# Mutating an antibody against a DUF5655 protein

The target is a DUF5655 domain-containing protein from Bacteroidota, possibly one domain of it: MEQHFERKPVGKKLYEKLKAQMEHDLGQLRVESLECCIHFVSTFTFAAVKILKDKVRVDFSLARQLAHPRVSRAVKMSSHRYLYFVEITKEEDIDQELMEWIREARDKKKKHVISNE

The starting antibody Fv, numbered sequentially along each chain: VH: EVQLVESGGGLVQPGGSLRLSCAASGFTYDDDVTHWVRQAPGKGLEWVAYIVLSNRSTDYADSVKGRFTISADTSKNTAYLQMNSLRAEDTAVYYCARSGYLENDPNDNWIAYWGQGTLVTVSS VL: DIQMTQSPSSLSASVGDRVTITCRASQDIDNELAWYQQKPGKAPKLLIYSASKLLSGVPSRFSGSGSGTDFTLTISSLQPEDFATYYCQQRESVPLTFGQGTKVEIK

A model of the two together, with the target as the first chain:
């Protein structure tokens, strides 16, 4: 975990605010530290974060197309799985729009997760 | 210029393990997708797994789930396929491949870059 | 899983012939289909993506058509270098799947 923050005080501050806002809006979070990045996990990883010197890059998958200027990059995995990247360079970037996208990613059904409905 | 070079193929007994490597060069983004695709002798192409390099998101074909693990080390520009509990039907040429943007459109992100392949033979 | 069925499994044709290869998906895949060419001992090469879009650098004698479940790869005038096996591949859903292949032999 601590290696993600090494010599990145601006990125660390943005991450802490993002995490706090996610906890506020989405409830208690499970967090997993990987070599590449930090995962936010429900029954599956619904968002991932990479901490950079002056920004935080968050990614999340949606089952729909999202054409939006905040999306810095997108990757189509299939017609039902699109990965979107959003950069956070200032605290104002952590807003309701971003939280609703992350909520949508968390709430989507994952095909290989078995549920009883 | 993107180049992909597989290594680590060879002869292994059933139930054994092998680790394949895919070294990439010309790699400018860590958000691209790396795939493994295999081809048994005289047979067609079979998708095996992918990894999204930026966040390590993965998925697998049912035939390899629980036995194979795809991973990456972005500091080395290398992806790996750890193959455990190998079976005779896993005998194939294994290709490393990448999705690339065609005309700078994320909807045109198709498997377009392929390595030369490395042969894995599972036999007694 | 989405099964991709190609036909024919093999064919022989003369230089200059029009060749068609079909690919049928087990369910609607819209236009989420690509065509690959593979020569013996070589990796596959992407020809057509999104059912009908020709990759830059691929000869214009190659074309793709179809949507939904039925797709066609056409070579308008077969050349000696087109001796290869051709595969369709769907991206509608994971797992990604390929057709069984169509071997094109030059008479």
């Amino acid at each position: 975990m601590e290696q993600h923050f090494e010599r990145k005080p601006v990125g660390k501050k943005l991450y802490e605010k993002l995490k706090a806002q996610m906890e506020h809006d989405l409830g208690q979070l499970r967090v997993e530290s990987l070599e590449c990045c930090i995962h936010f996990v429900s029954t599956f990883t619904f968002a991932a974060v990479k901490i950079l010197k002056d920004k935080v890059r968050v990614d999340f998958s949606l089952a729909r197309q999202l054409a939006h200027p905040r999306v810095s990059r997108a990757v189509k995995m299939s017609s039902h799985r699109y990965l979107y990247f959003v950069e956070i360079t200032k605290e104002e970037d952590i807003d309701q729009e971003l939280m609703e996208w992350i909520r949508e990613a968390r709430d989507k059904k994952k095909k290989h997760v078995i549920s009883n409905e | 210029e993107v180049q992909l070079v597989e290594s680590g193929g060879g002869l292994v007994q059933p139930g054994g393990s092998l680790r394949l490597s895919c070294a990439a060069s010309g790699f400018t983004y860590d958000d691209d997708v790396t795939h493994w695709v295999r081809q048994a002798p005289g047979k067609g192409l079979e998708w095996v797994a992918y990894i999204v390099l930026s966040n390590r998101s993965t998925d697998y074909a049912d035939s390899v789930k629980g036995r194979f693990t795809i991973s990456a080390d972005t500091s080395k520009n290398t992806a790996y396929l750890q193959m455990n509990s190998l079976r005779a039907e896993d005998t194939a040429v294994y290709y490393c491949a990448r999705s690339g943007y065609l005309e700078n459109d994320p909807n045109d992100n198709w498997i377009a870059y392929w390595g030369q392949g490395t042969l894995v033979t599972v036999s007694s | 899983d989405i099964q991709m069925t190609q036909s024919p499994s093999s064919l022989s044709a003369s230089v200059g012939d029009r060749v068609t290869i079909t690919c049928r998906a087990s369910q609607d895949i819209d236009n989420e289909l690509a065509w690959y060419q593979q020569k013996p001992g070589k990796a596959p090469k992407l020809l057509i993506y999104s059912a009908s879009k020709l990759l830059s650098g691929v000869p214009s004698r190659f074309s793709g058509s179809g949507s939904g479940t039925d797709f066609t790869l056409t070579i308008s005038s077969l050349q000696p270098e087109d001796f290869a096996t051709y595969y369709c591949q769907q991206r509608e859903s994971v797992p990604l799947t390929f057709g069984q292949g169509t071997k094109v032999e030059i008479k």

All structures and binding effects here are computed, and none has been tested experimentally.

## Light E92H

What does histidine do at light E92, which hydrogen-bonds to target S79 and H80? The swap is predicted to diminish binding, so the starting design remains the incumbent. Histidine keeps those bonds, but light R91 loses contact with target M77. Giving up a negative charge near basic target residues may also matter.

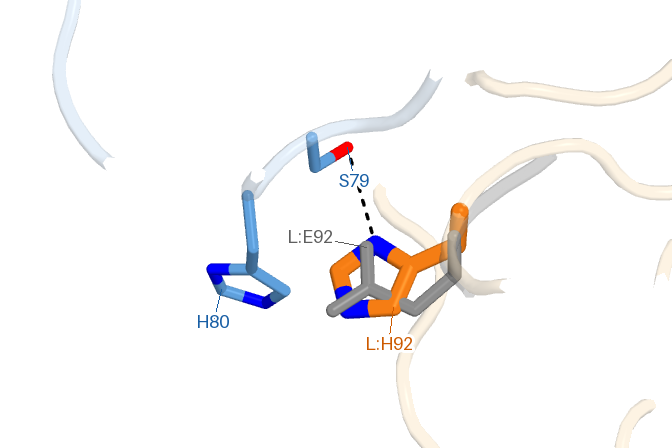
Light E92H beside target S79 and H80, with the old side chain gray, the new one orange and the target blue. Each close-up shows one of several predicted models, with close polar atoms joined by dashes; a bond that most other predictions lack is treated as absent in the text.

## Heavy R56G

Heavy R56 lies against target L34 and C36 and forms a salt bridge with E35. What happens with glycine? Predicted binding diminishes sharply. Glycine only grazes that surface, and heavy D30 loses its salt bridge to target R57. The long arginine probably helps seat this edge of the interface.

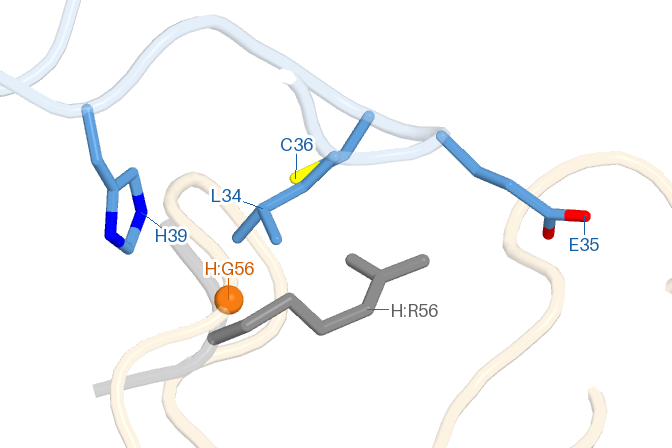
Heavy R56G with target L34, E35, C36 and H39.

## Heavy N104K and P106L

Neither heavy N104 nor P106, both in CDR-H3, touches the target consistently. How do lysine and leucine compare? Together they are predicted to boost binding, and this variant becomes the incumbent.

The lysine finds no steady partner, but the leucine settles against target A74, V75 and K76. Heavy N107 and N109 gain backbone hydrogen bonds to target K76. Removing proline may free the loop to lie along this strand, though neither mutation is tested alone.

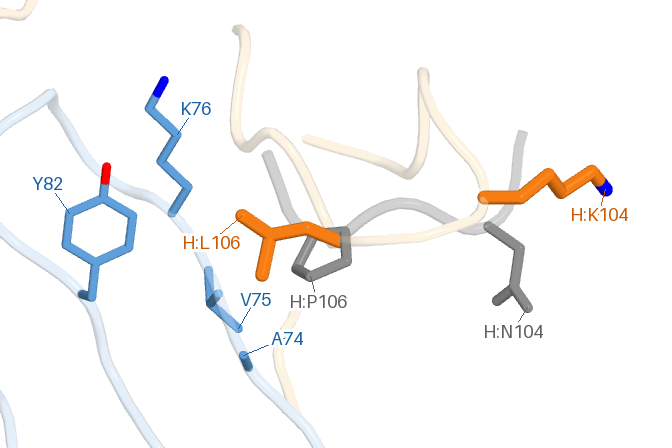
Heavy P106L and N104K with target A74, V75, K76 and Y82.

## Heavy E103A

How does alanine fare at heavy E103, another CDR-H3 residue without a steady target contact? It is predicted to diminish binding, and the incumbent stays. Alanine is equally unengaged, while heavy L106 slips off target V75. The glutamate may act indirectly, through loop shape or charge.

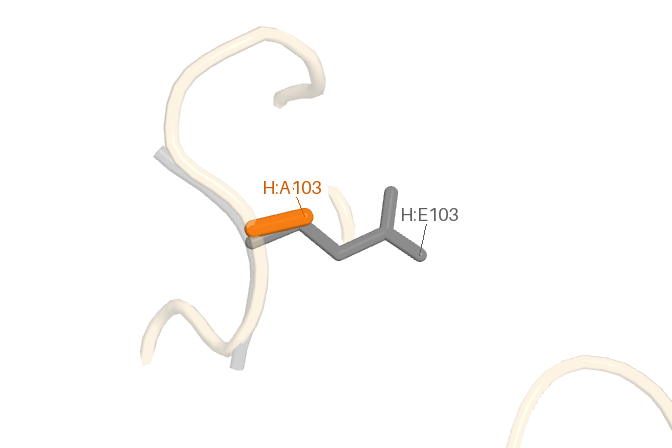
Heavy E103A, with no target residue close enough to draw.

## Light E32Y and E92H

Light E32 forms a salt bridge with target K76 and touches S78 and S79, while light E92 hydrogen-bonds along target S78 to H80. What if both become aromatic? Predicted binding diminishes greatly, and the variant cannot be placed reliably on the target. Removing both acids may be responsible, but there are no dependable new contacts to interpret.

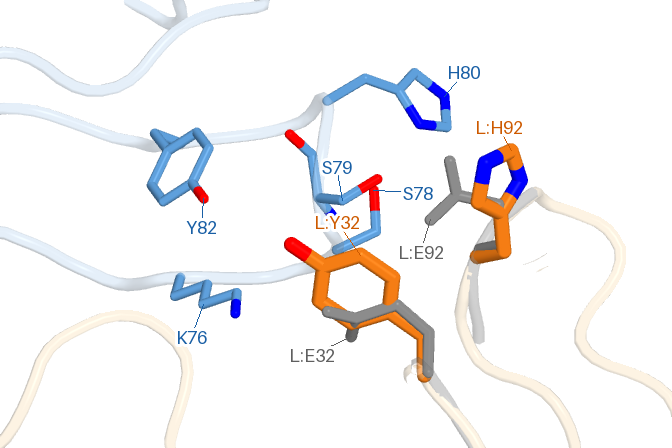
Light E32Y and E92H laid onto the earlier pose, with target K76, S78, S79, H80 and Y82.

## Light E32Y

And how does tyrosine alone do in place of light E32, the salt-bridge partner of target K76? It too is predicted to diminish binding greatly. The ring rests against that lysine but cannot balance its charge, and heavy L106 and N109 lose their hold on it. The acid likely helps position target K76 for CDR-H3.

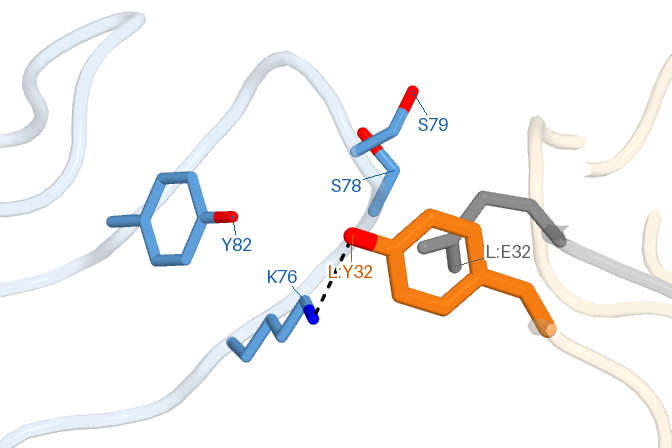
Light E32Y with target K76, S78, S79 and Y82.

## Heavy L53P and E103A

Heavy L53, in CDR-H2, lacks a steady target contact, as does heavy E103. What comes of proline and alanine here? The pair is predicted to diminish binding severely. Neither new residue engages the target, so contacts offer little explanation. Since E103A alone costs less, proline probably adds strain by restricting the CDR-H2 backbone.

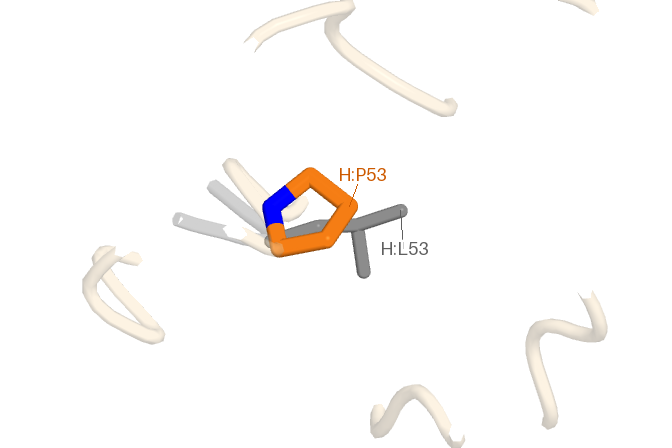
Heavy L53P, with no target residue near enough to show.

## Heavy S57E and light E92H

Heavy S57 has no steady partner, whereas light E92 bonds with target S78 to H80. What follows from adding an acid at the first and removing one at the second? Binding is predicted to diminish steeply. Heavy E57 gains a salt bridge to target R81, but light H92 no longer bonds to target S78 or H80. The blame cannot be divided, though a new salt bridge evidently guarantees nothing.

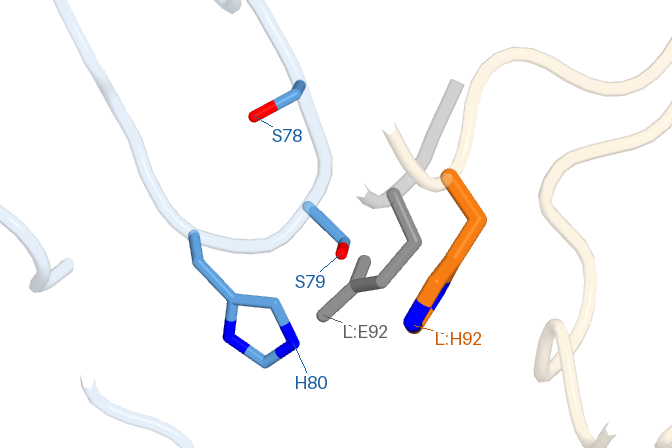
Light E92H with target S78, S79 and H80.

## Light V94M

Light V94 only brushes target R81. What does the longer methionine do? Predicted binding is essentially unchanged, and the incumbent is kept. Methionine meets target S78 and R81, and light R91 and E92 gain backbone bonds to target S79. However, heavy N107 and N109 lose theirs to target K76, so the changes may cancel.

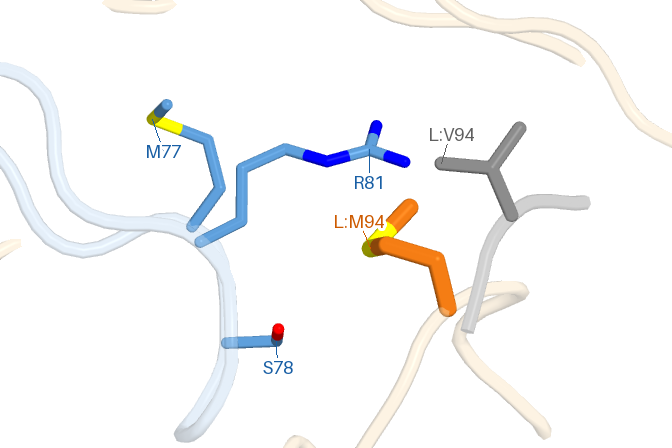
Light V94M with target M77, S78 and R81.

## Heavy D30E and R56K

Heavy D30 pairs with target R57, and heavy R56 covers target L34 and C36. How do substitutions that preserve both charges fare? They are predicted to diminish binding heavily. The glutamate keeps the salt bridge, but the lysine loses target L34, and heavy L106 leaves target V75. Shape seems to matter beyond charge, although either mutation could be responsible.

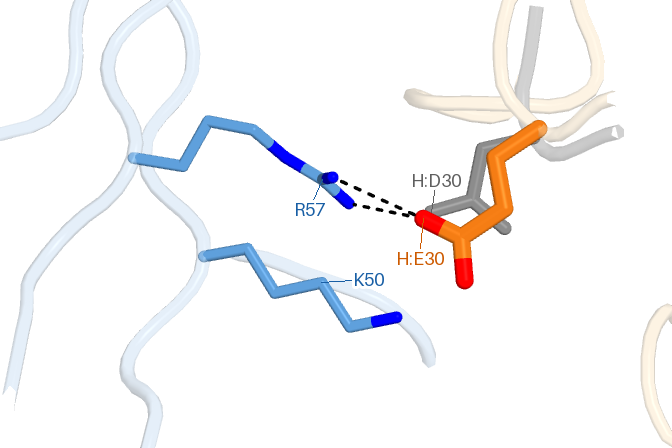
Heavy D30E with target K50 and R57.

## Heavy N55M

Heavy N55 hydrogen-bonds to target D59 and, through its backbone, to target H39. What is the effect of methionine? Predicted binding diminishes drastically, and no trustworthy arrangement of the complex emerges. Methionine lacks asparagine's amide, so it would probably leave the target aspartate without a polar partner.

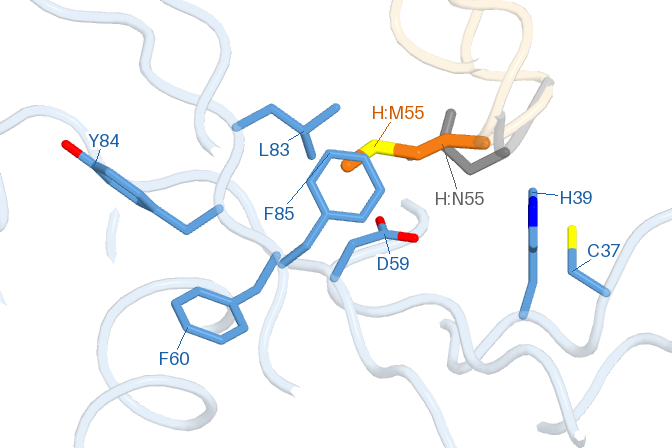
Heavy N55M laid onto the earlier pose, with target C37, H39, D59, F60, L83, Y84 and F85.

## Heavy V52Y

Heavy V52 sits lightly against target M77 and L83. How does tyrosine suit this hydrophobic patch? The model predicts greatly diminished binding. The ring reaches target V75, L83 and F85, but heavy S54 loses target F85 and heavy D30 loses its bridge to target R57. The extra bulk seems to displace useful neighbors.

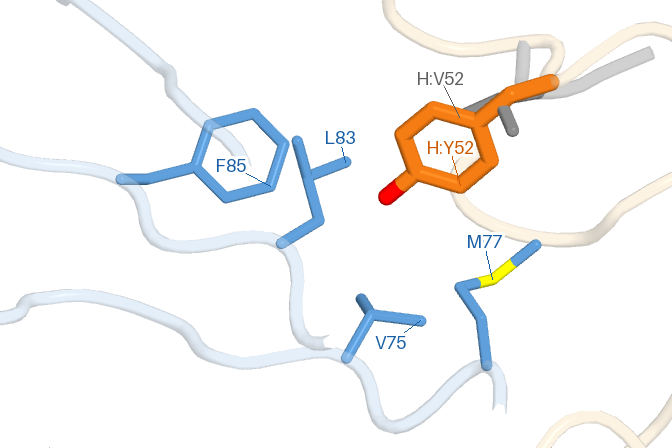
Heavy V52Y with target V75, M77, L83 and F85.

## Light S93D

Light S93, in CDR-L3, makes no lasting target contact. What does aspartate change? It is predicted to boost binding, and it joins heavy N104K and P106L in the incumbent. The aspartate just reaches target R81 and K111, while the backbone of light R91 gains a hydrogen bond to target R81. Attraction to these basic residues is plausible even without a steady salt bridge.

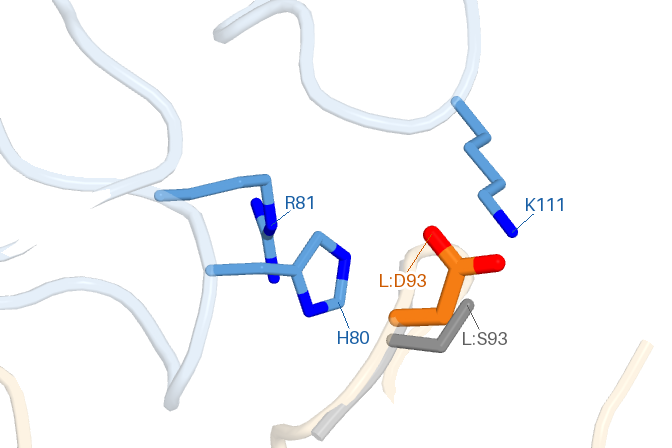
Light S93D with target H80, R81 and K111.

## Heavy S54A

Heavy S54 rests against target F85. What if it sheds its hydroxyl? Alanine is predicted to diminish binding and is not kept. It still touches the phenylalanine, so the local contact does not explain the result. Farther away, light R91 and E92 lose hydrogen bonds to target R81 and the S79 backbone, respectively.

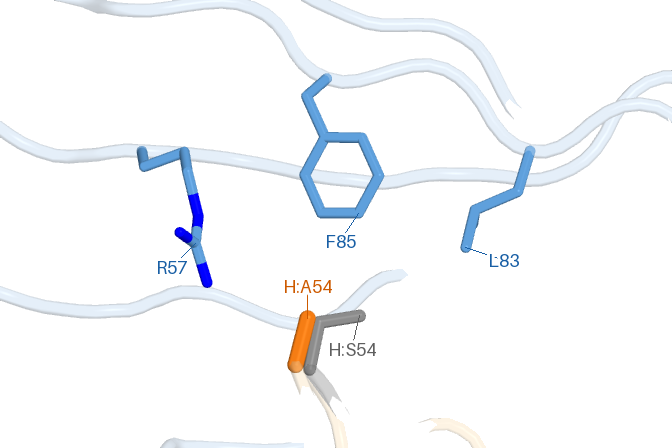
Heavy S54A with target R57, L83 and F85.

## Light E92R

Light E92 now bonds to the side chain and backbone of target S79. What does reversing its charge do? Predicted binding diminishes. Arginine engages target H80 instead, and light R91 loses its bond to target R81. Like histidine, it removes an acid from a loop facing basic residues, a likely shared cost.

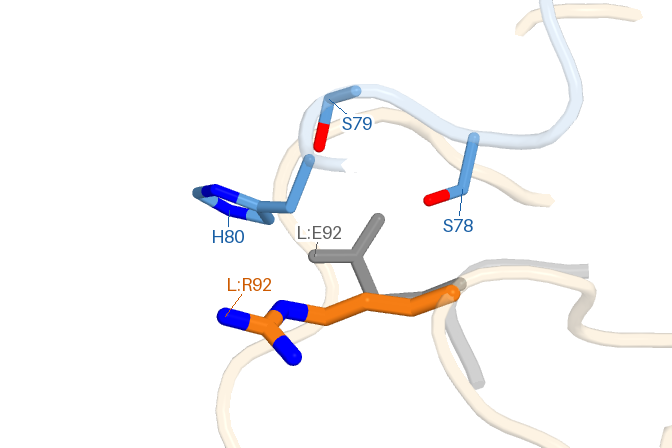
Light E92R with target S78, S79 and H80.

## Heavy E103A and light E92H

Heavy E103 still has no steady partner, and light E92 holds target S79. How do these two mutations behave in the current incumbent? Together they are predicted to diminish binding, as each did separately. Histidine retains target S79, but heavy L106 loses target V75 and heavy N107 loses its backbone bond to target A74. A looser CDR-H3 and less negative charge may both contribute.

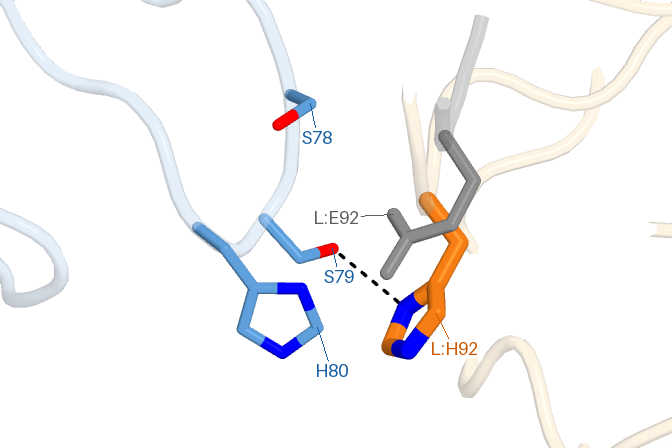
Light E92H with target S78, S79 and H80.

## Heavy T58N and N107Q

Heavy T58 skims target S115 and N116, while heavy N107 touches target V75 and pairs its backbone with A74 and K76. What do asparagine and glutamine bring? The combination is predicted to diminish binding, leaving the incumbent in place.

The antibody shifts on the target. Heavy N58 has no steady contact, heavy Q107 bonds to target Q65, and CDR-H3 loses its backbone bonds to target K76. That trade probably hurts, though neither mutation is isolated.

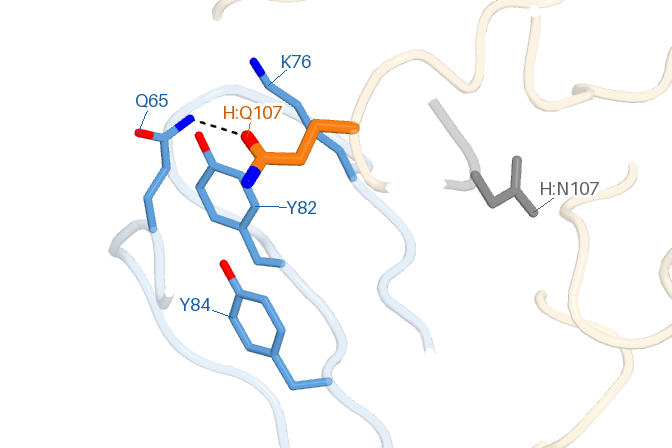
Heavy N107Q with target Q65, K76, Y82 and Y84, the old binder laid onto the new pose.

## What this target wants

The best design carries heavy N104K, heavy P106L and light S93D. It is predicted to bind far better than the starting antibody, with a confidently modeled interface.

Its sequence: VH: EVQLVESGGGLVQPGGSLRLSCAASGFTYDDDVTHWVRQAPGKGLEWVAYIVLSNRSTDYADSVKGRFTISADTSKNTAYLQMNSLRAEDTAVYYCARSGYLEKDLNDNWIAYWGQGTLVTVSS VL: DIQMTQSPSSLSASVGDRVTITCRASQDIDNELAWYQQKPGKAPKLLIYSASKLLSGVPSRFSGSGSGTDFTLTISSLQPEDFATYYCQQREDVPLTFGQGTKVEIK

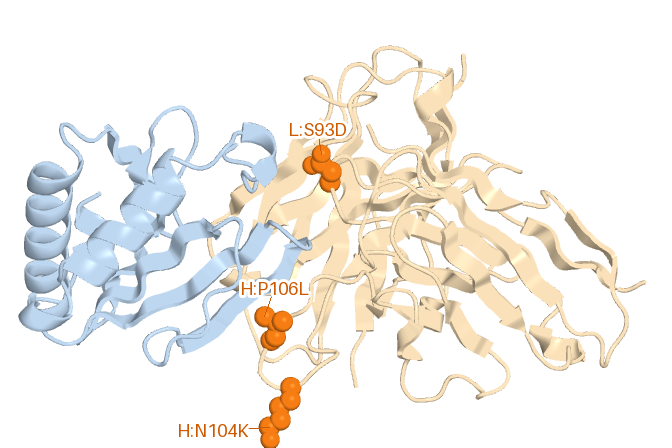
The final complex, with the target pale blue, the binder pale orange and the mutated side chains as orange spheres.

The predictions favor a CDR-H3 that follows target A74 to K76, with hydrophobic leucine at heavy 106 and backbone bonds from heavy N107 and N109. Heavy V33 and Y50 and light R91 cover target M77.

They also favor well-placed acids: light E32 for target K76, light E92 at target S79, and light D93 near target R81 and K111. Heavy D30 and D31 pair with target K50 and R73, and heavy E103 is worth keeping despite its lack of steady contact.

In CDR-H2, the preference is for compact valine at heavy 52, serine at 54, asparagine at 55 facing target D59, and arginine at 56 against target C36. The predictions argue against bulk at heavy 52, probably proline at heavy 53, removing the light-chain acids, and gaining new contacts at the expense of the pairing with the target strand.